Interviewer: The target is a YraN family protein from Moraxella. Here are the starting sequences.

Target: MPILADTKTAKQKMGDFYEMQACQLFIRQGLRVCQTNYVVAGVGEIDIIAEHHQLVRGRQQSCLVFAEVRSRKAGRYADALASVTPAKQRKIIQSAECFLQQNPQYQDWACRFDVVGFVIDYQGVVLSCDWIENAFLAE

Binder: MKLKDMSDEQLLELKDAASRGAMKAVDELYERNGGMTEEDRDDLKDDLIELIAAIFYDIMKEVRRLNQ

Predicted structure:
Amino acid sequence: MPILADTKTAKQKMGDFYEMQACQLFIRQGLRVCQTNYVVAGVGEIDIIAEHHQLVRGRQQSCLVFAEVRSRKAGRYADALASVTPAKQRKIIQSAECFLQQNPQYQDWACRFDVVGFVIDYQGVVLSCDWIENAFLAE
Amino acid sequence: MKLKDMSDEQLLELKDAASRGAMKAVDELYERNGGMTEEDRDDLKDDLIELIAAIFYDIMKEVRRLNQ
Repeated sequence: MPILADTKTAKQKMGDFYEMQACQLFIRQGLRVCQTNYVVAGVGEIDIIAEHHQLVRGRQQSCLVFAEVRSRKAGRYADALASVTPAKQRKIIQSAECFLQQNPQYQDWACRFDVVGFVIDYQGVVLSCDWIENAFLAE
Repeated sequence: MKLKDMSDEQLLELKDAASRGAMKAVDELYERNGGMTEEDRDDLKDDLIELIAAIFYDIMKEVRRLNQ
């Protein structure tokens, strides 16, 4: 089926497939996806950057969401957050800092780090999607 | 229904069905092939799971292109 030539590997495309599913989840929940696959050379990468605008009791609340997308086989391990190591969290946080420096329009925005985890059974079927808001903190 | 008319949710459902069918086929090959170990079977399943998701990434991109 690769009629459309592409240099990406199957593993990269599988990751991109679940990132597309996470983006659609965000869109259905009212987030605006700003960018995907933001890469900072020598620092790290962020899978999805999105704006979350909420109206709470007549006040606009806007938050910039930095999301990591994971897929894993069903097993004994708990949730998707467990698969995002402290080292990975630091790289995501550092990449988000670079993004904010390059995009000063967000200087007054609250920020949060989310994890979206897809659990895949032994047949390759999605059993669940766990969206963990504020999965980790920039500290 | 044409491919271009499928929603992302329907494409995910189609991907899951294809993966399920492929896993069944691998199990049948394993049961008929005395030279295939459990590790061989599981490795082939993992390879196919990855490949099927990769194919559906390309399919979803094509569907979006056709709907522009």

Where is the site?

Designer: It spans a target helix from A10 to Q24, the loop residues D6 and K8, another loop around Q123, and K73 on a strand. Two binder helices lie against it. All structures and outcomes here are model predictions, and experiments might show something different.

Interviewer: Each step builds on the best design so far, the template. How do L12I and E50K affect predicted binding?

Designer: Negatively, and strongly so. In the template, the binder's L12 rests on the target's F17, and E50 against K11 and M14. The variant cannot be placed reliably. A lysine beside K11 may be repelled, though either substitution could be responsible.

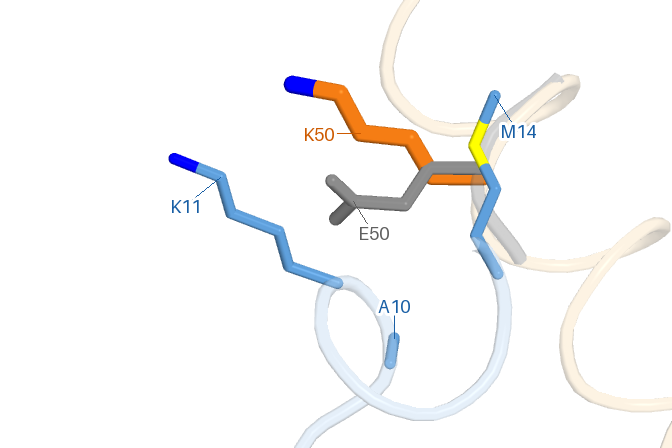
E50K overlaid on the template's pose near A10, K11 and M14, with the old side chain gray, the new one orange and the target blue. Here and below, any dashes link polar atoms that lie close in one sampled model; the discussion ignores those that don't recur across predictions.

Interviewer: Do D16K and A53G leave affinity intact?

Designer: No, predicted affinity drops sharply. The binder's D16 touches the target's V125 and hydrogen-bonds to the V126 backbone, while A53 sits on M14. No dependable pose remains. Lysine reverses a charge, and glycine removes a methyl group and tends to loosen helices, so both could contribute.

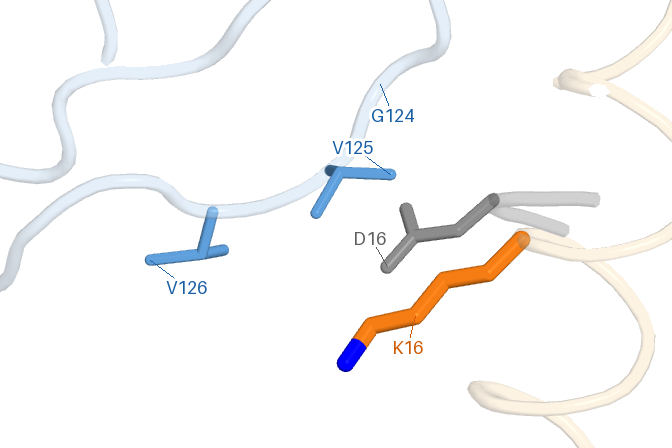
D16K beside the target's G124, V125 and V126.

Interviewer: How do I49V and E50Y affect the thermodynamic favourability of binding?

Designer: It is computed to fall a long way, leaving the binding mode uncertain. The binder's I49 lies against the target's Q123 and G124, which the shorter valine may struggle to reach. Tyrosine also puts a bulky, neutral ring where glutamate meets K11.

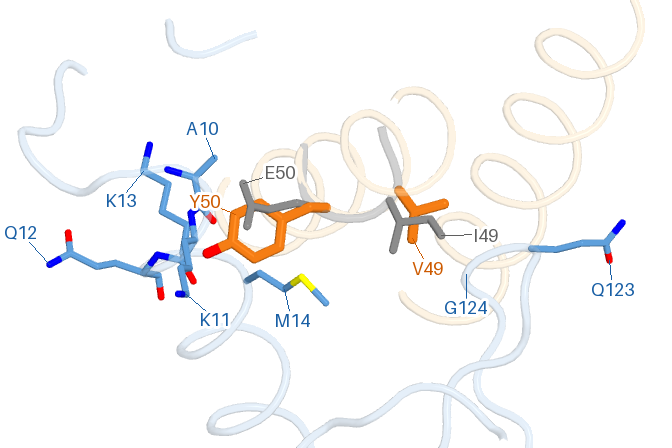
I49V and E50Y overlaid on the template's pose near the target's K11, M14, Q123 and G124.

Interviewer: What is the effect of R32K and G35S?

Designer: Positive, in the prediction, and both enter the template. Neither position, one in the binder's first helix and one in its loop, touches the target steadily before or after. Elsewhere, the binder's A53 gains contact with F17, while its K15 and D16 lose hydrogen bonds to Y18 and V126 respectively. The contacts don't readily explain the gain.

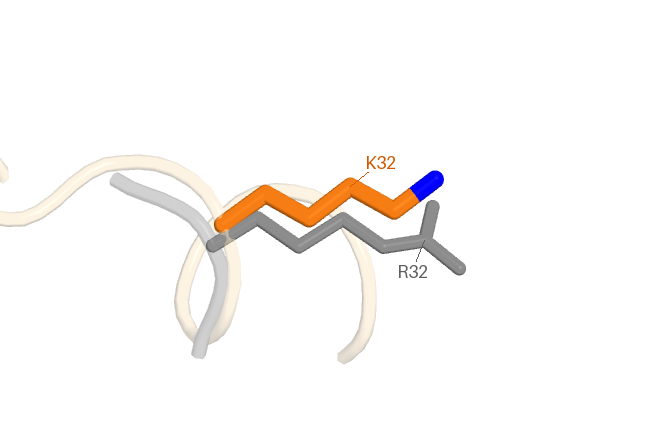
R32K, with no target residue close enough to draw.

Interviewer: Does affinity hold with R20S and K61Y?

Designer: No, the model expects a steep drop and finds no convincing placement. The binder's R20 reaches the target's Q123 and V125, whereas K61 only grazes M20. Serine may be too short to cover that loop, but the new tyrosine could also interfere.

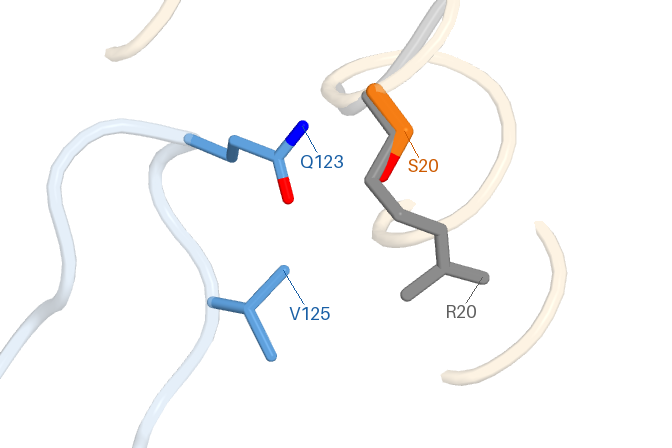
R20S overlaid on the template's pose beside the target's Q123 and V125.

Interviewer: How favourable is binding with R20E and I49Q?

Designer: Far less so, by prediction, with no trustworthy pose. Both binder positions face the target's Q123 loop. Glutamate shortens position 20 and reverses its charge, and glutamine puts a polar amide where isoleucine offers a nonpolar surface. Either might unsettle the fit.

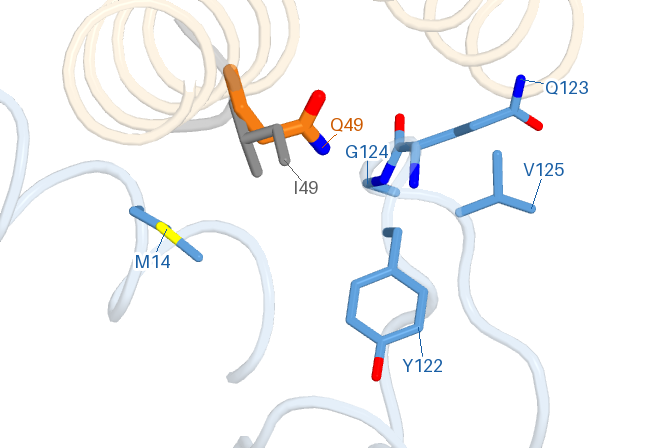
I49Q overlaid on the template's pose near the target's M14, Q123 and G124.

Interviewer: What do A54M and D58E do to binding?

Designer: Harm it, and the predicted loss is large. The binder's A54 nestles against the target's A10 and K13, and D58 forms a salt bridge with K13 while lying near the like-charged D6. The variant's position is unresolved. Methionine may crowd the alanine's space, or the longer glutamate may shift that balance of charges.

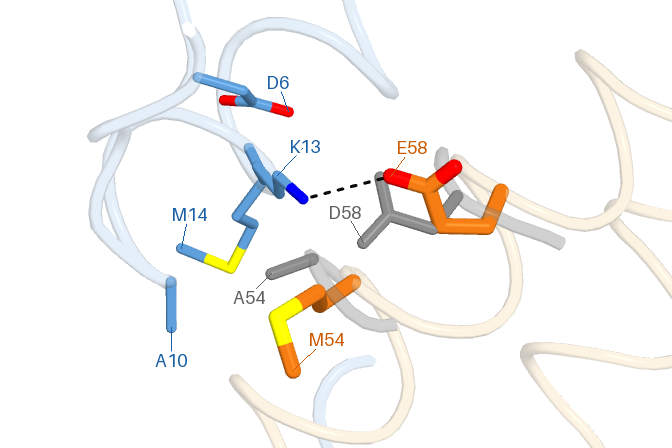
A54M and D58E among the target's D6, A10, K13 and M14.

Interviewer: Is affinity preserved with S19Q and Y57D?

Designer: No, computed affinity plunges, and the arrangement becomes doubtful. The binder's S19 hydrogen-bonds to the target's Q123 backbone, at a distance that may not suit the longer glutamine. Y57 spreads over the target's K13, D16, F17 and M20, where aspartate would bring negative charge near an acid and two hydrophobic residues.

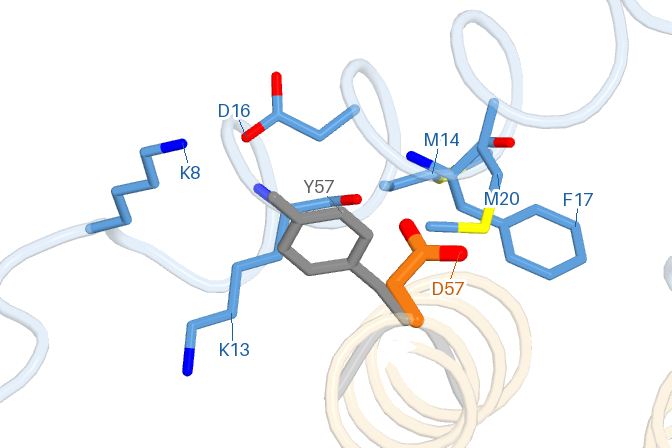
Y57D overlaid on the template's pose near the target's K13, D16, F17 and M20.

Interviewer: What happens to favourability with M23L and I49G?

Designer: It goes down greatly in the model, which settles on no reliable complex. The binder's M23 touches the target's Q123, and I49 covers Q123 and G124. Glycine plausibly leaves a gap there, although leucine's branched shape may matter too.

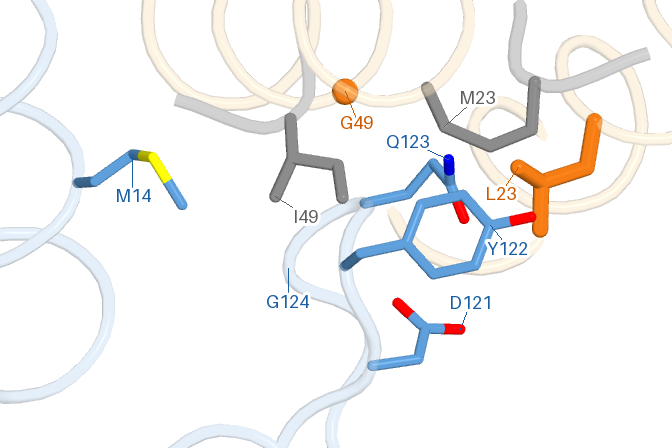
I49G and M23L beside the target's Y122, Q123 and G124.

Interviewer: What is the effect of R20K and D40S?

Designer: Positive, as predicted binding improves, so the template takes both. The binder's K20 keeps arginine's contacts with Q123 and V125, suggesting that either long, basic side chain fits. Position 40, in the second helix, has no steady target contact as aspartate or serine. The source of the gain is unclear.

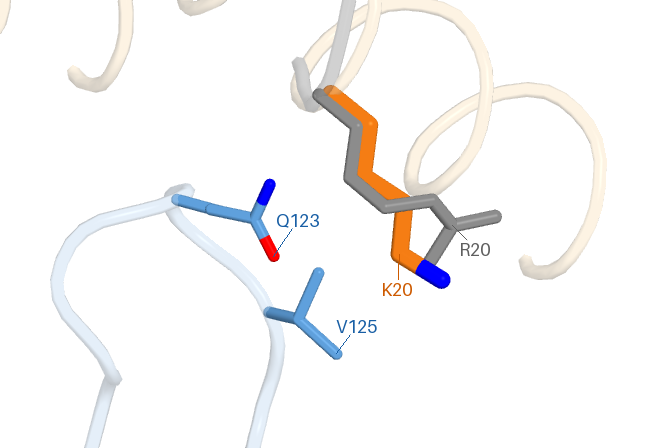
R20K beside the target's Q123 and V125.

Interviewer: Do E50Y and Y57R leave affinity intact?

Designer: No, it is expected to drop heavily, and no credible pose emerges. The binder's E50 now lies against A10, K11 and M14, and tyrosine again removes its negative charge. Arginine at 57 would add positive charge near the target's K13. Either could clash with this lysine-rich stretch.

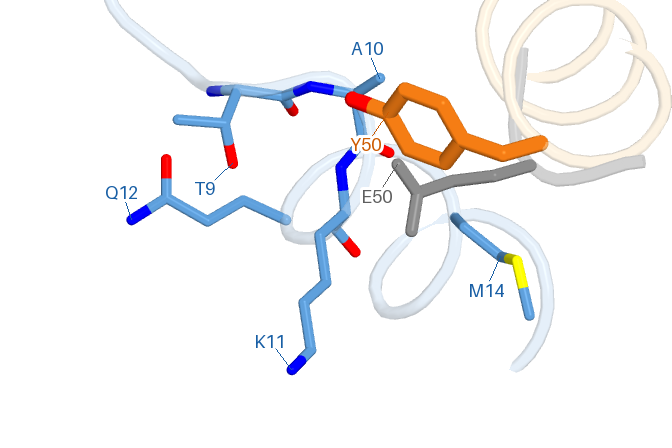
E50Y overlaid on the template's pose near the target's A10, K11 and M14.

Interviewer: How is favourability affected by K15H and M23T?

Designer: It goes up in the prediction, and both join the template. The binder's H15 stays on the target's F17 but lacks lysine's hydrogen bond to the G124 backbone. T23 keeps methionine's contact with Q123, and the binder's Y57 recovers a hydrogen bond to K8 seen in the starting design. Histidine's ring may suit F17, but neither substitution is tested alone.

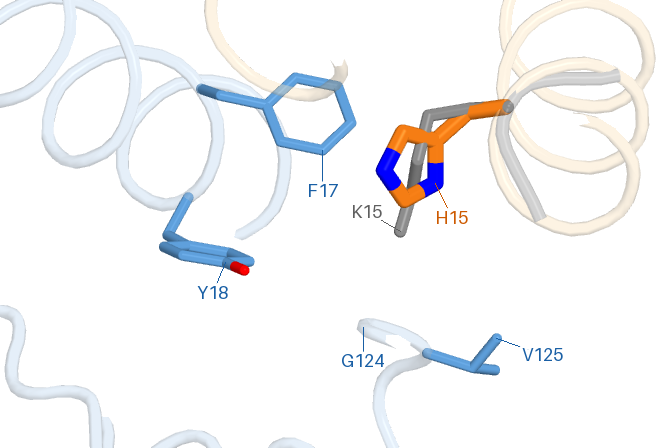
K15H near the target's F17, Y18, G124 and V125.

Interviewer: What is the effect of F56A and Y57F?

Designer: Negative, according to the model. The binder's A56 still touches the target's F17, though with a much smaller side chain. F57 keeps tyrosine's packing but has no hydroxyl to bond with K8. Elsewhere, the binder's L11, L12 and D16 gain contacts, while K20 leaves Q123 and A53 leaves F17. Thinner cover over F17 may be part of the cost.

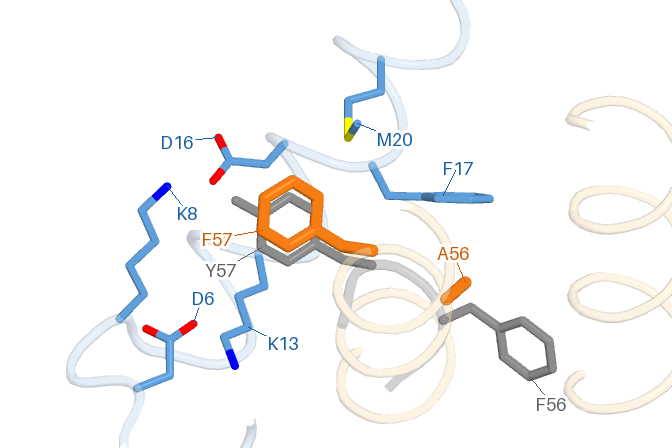
F56A and Y57F near the target's K8, K13, F17 and M20.

Interviewer: Does affinity hold with K20S and T23S?

Designer: No, predicted affinity drops. Both serines touch the target's Q123, and S20 even hydrogen-bonds to it, but lysine's contact with V125 is gone. Reach across the loop may be worth more than the new bond, though losing threonine's methyl group could count as well.

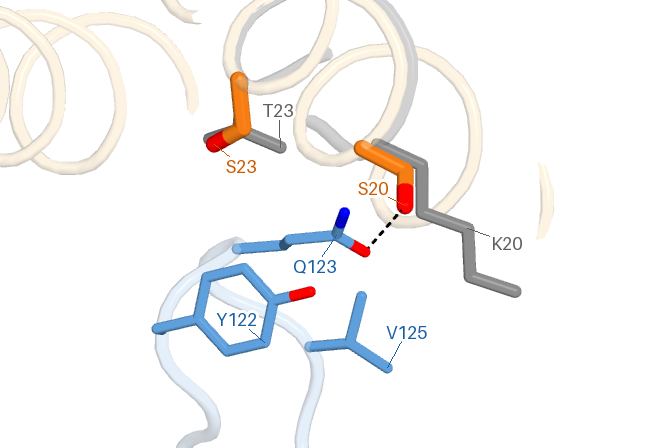
K20S and T23S beside the target's Y122, Q123 and V125.

Interviewer: How favourable is binding with H15F and Y57F?

Designer: Much less so, as computed, and the pose is no longer dependable. Phenylalanine replaces the polar histidine against the target's F17, and position 57 again loses the hydroxyl that bonds to K8. The previous design with Y57F keeps its pose, so H15F or the combination may be the difficulty.

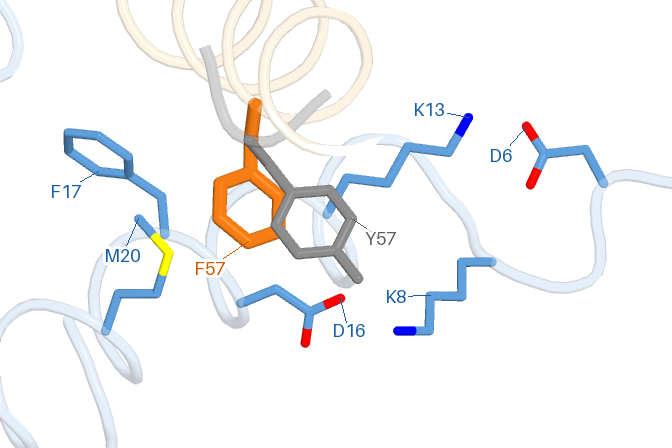
Y57F near the target's K8, K13, D16, F17 and M20.

Interviewer: What is the effect of L12I and Y57A?

Designer: Neutral, with predicted binding about the same, so the template stays. The binder's I12 keeps the target's Q21 but loses F17. A57 touches K13 and F17, giving up D16, M20 and the bond to K8. The binder's K61 now touches M20 and forms a salt bridge with the target's D16, though it also nears the like-charged K8. That may compensate for the missing ring. L12I's acceptability here also points toward E50K as the problem in the first step.

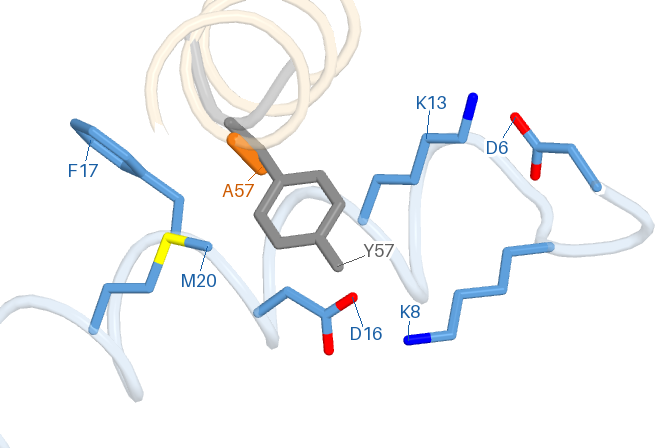
Y57A near the target's K8, K13, D16, F17 and M20.

Interviewer: Do D16K and E50K leave affinity intact?

Designer: No, modelled affinity falls steeply. The binder's K16 still touches V125, and K50 still meets A10, K11 and M14. Its H15 gains V125 and T23 hydrogen-bonds to Q123, while K20 loses V125 and I49 loses G124. With much of the packing retained, charge is a plausible cause, especially lysine facing the target's K11.

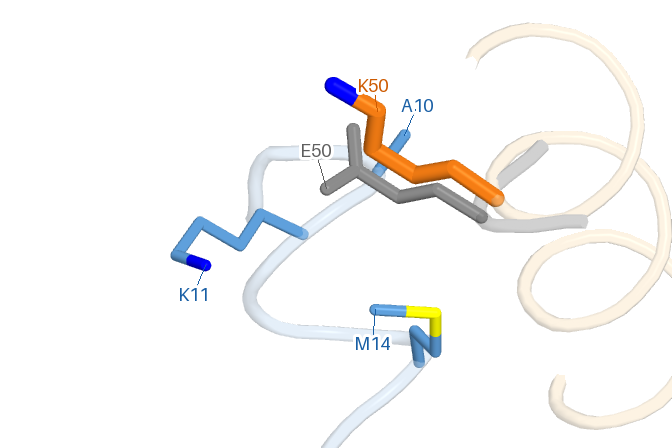
E50K beside the target's A10, K11 and M14.

Interviewer: Which design comes out best overall?

Designer: The template carrying K15H, R20K, M23T, R32K, G35S and D40S. It is predicted to bind far better than the start, with a confidently modelled interface.

Its sequence is: MKLKDMSDEQLLELHDAASKGATKAVDELYEKNGSMTEESRDDLKDDLIELIAAIFYDIMKEVRRLNQ

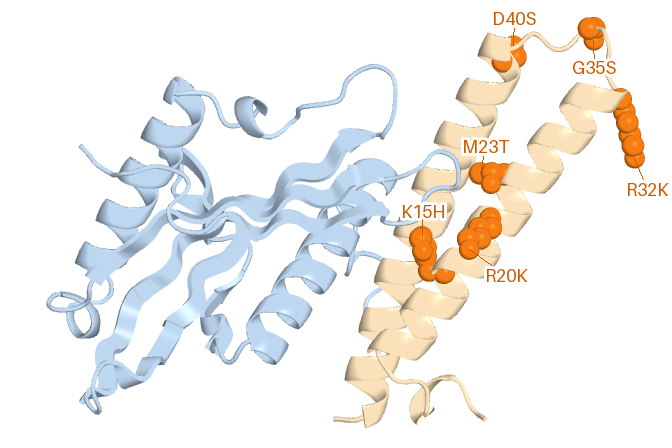
The final complex, with the target pale blue, the binder pale orange and side chains that differ from the start as orange spheres.

Interviewer: What does this target want from a binder?

Designer: The predictions favor covering the target's M14, F17 and M20 with the binder's A53, F56 and M60, alongside L12 and H15, with a small A54 near A10. Against the Q123 loop, they favor isoleucine at 49, serine at 19 for its backbone hydrogen bond, a long basic residue at 20 and threonine at 23. Acids at binder positions 46, 50 and 58 suit the target's K73, K11 and K13. Y57 makes broad contact, yet alanine is tolerated there alongside L12I.

Designs are predicted to fare worse with lysine at 16, lysine or tyrosine at 50, a charge at 57, a shorter or polar residue at 49, or serine or glutamate at 20. Since the substitutions all come in pairs, each of these preferences remains an inference.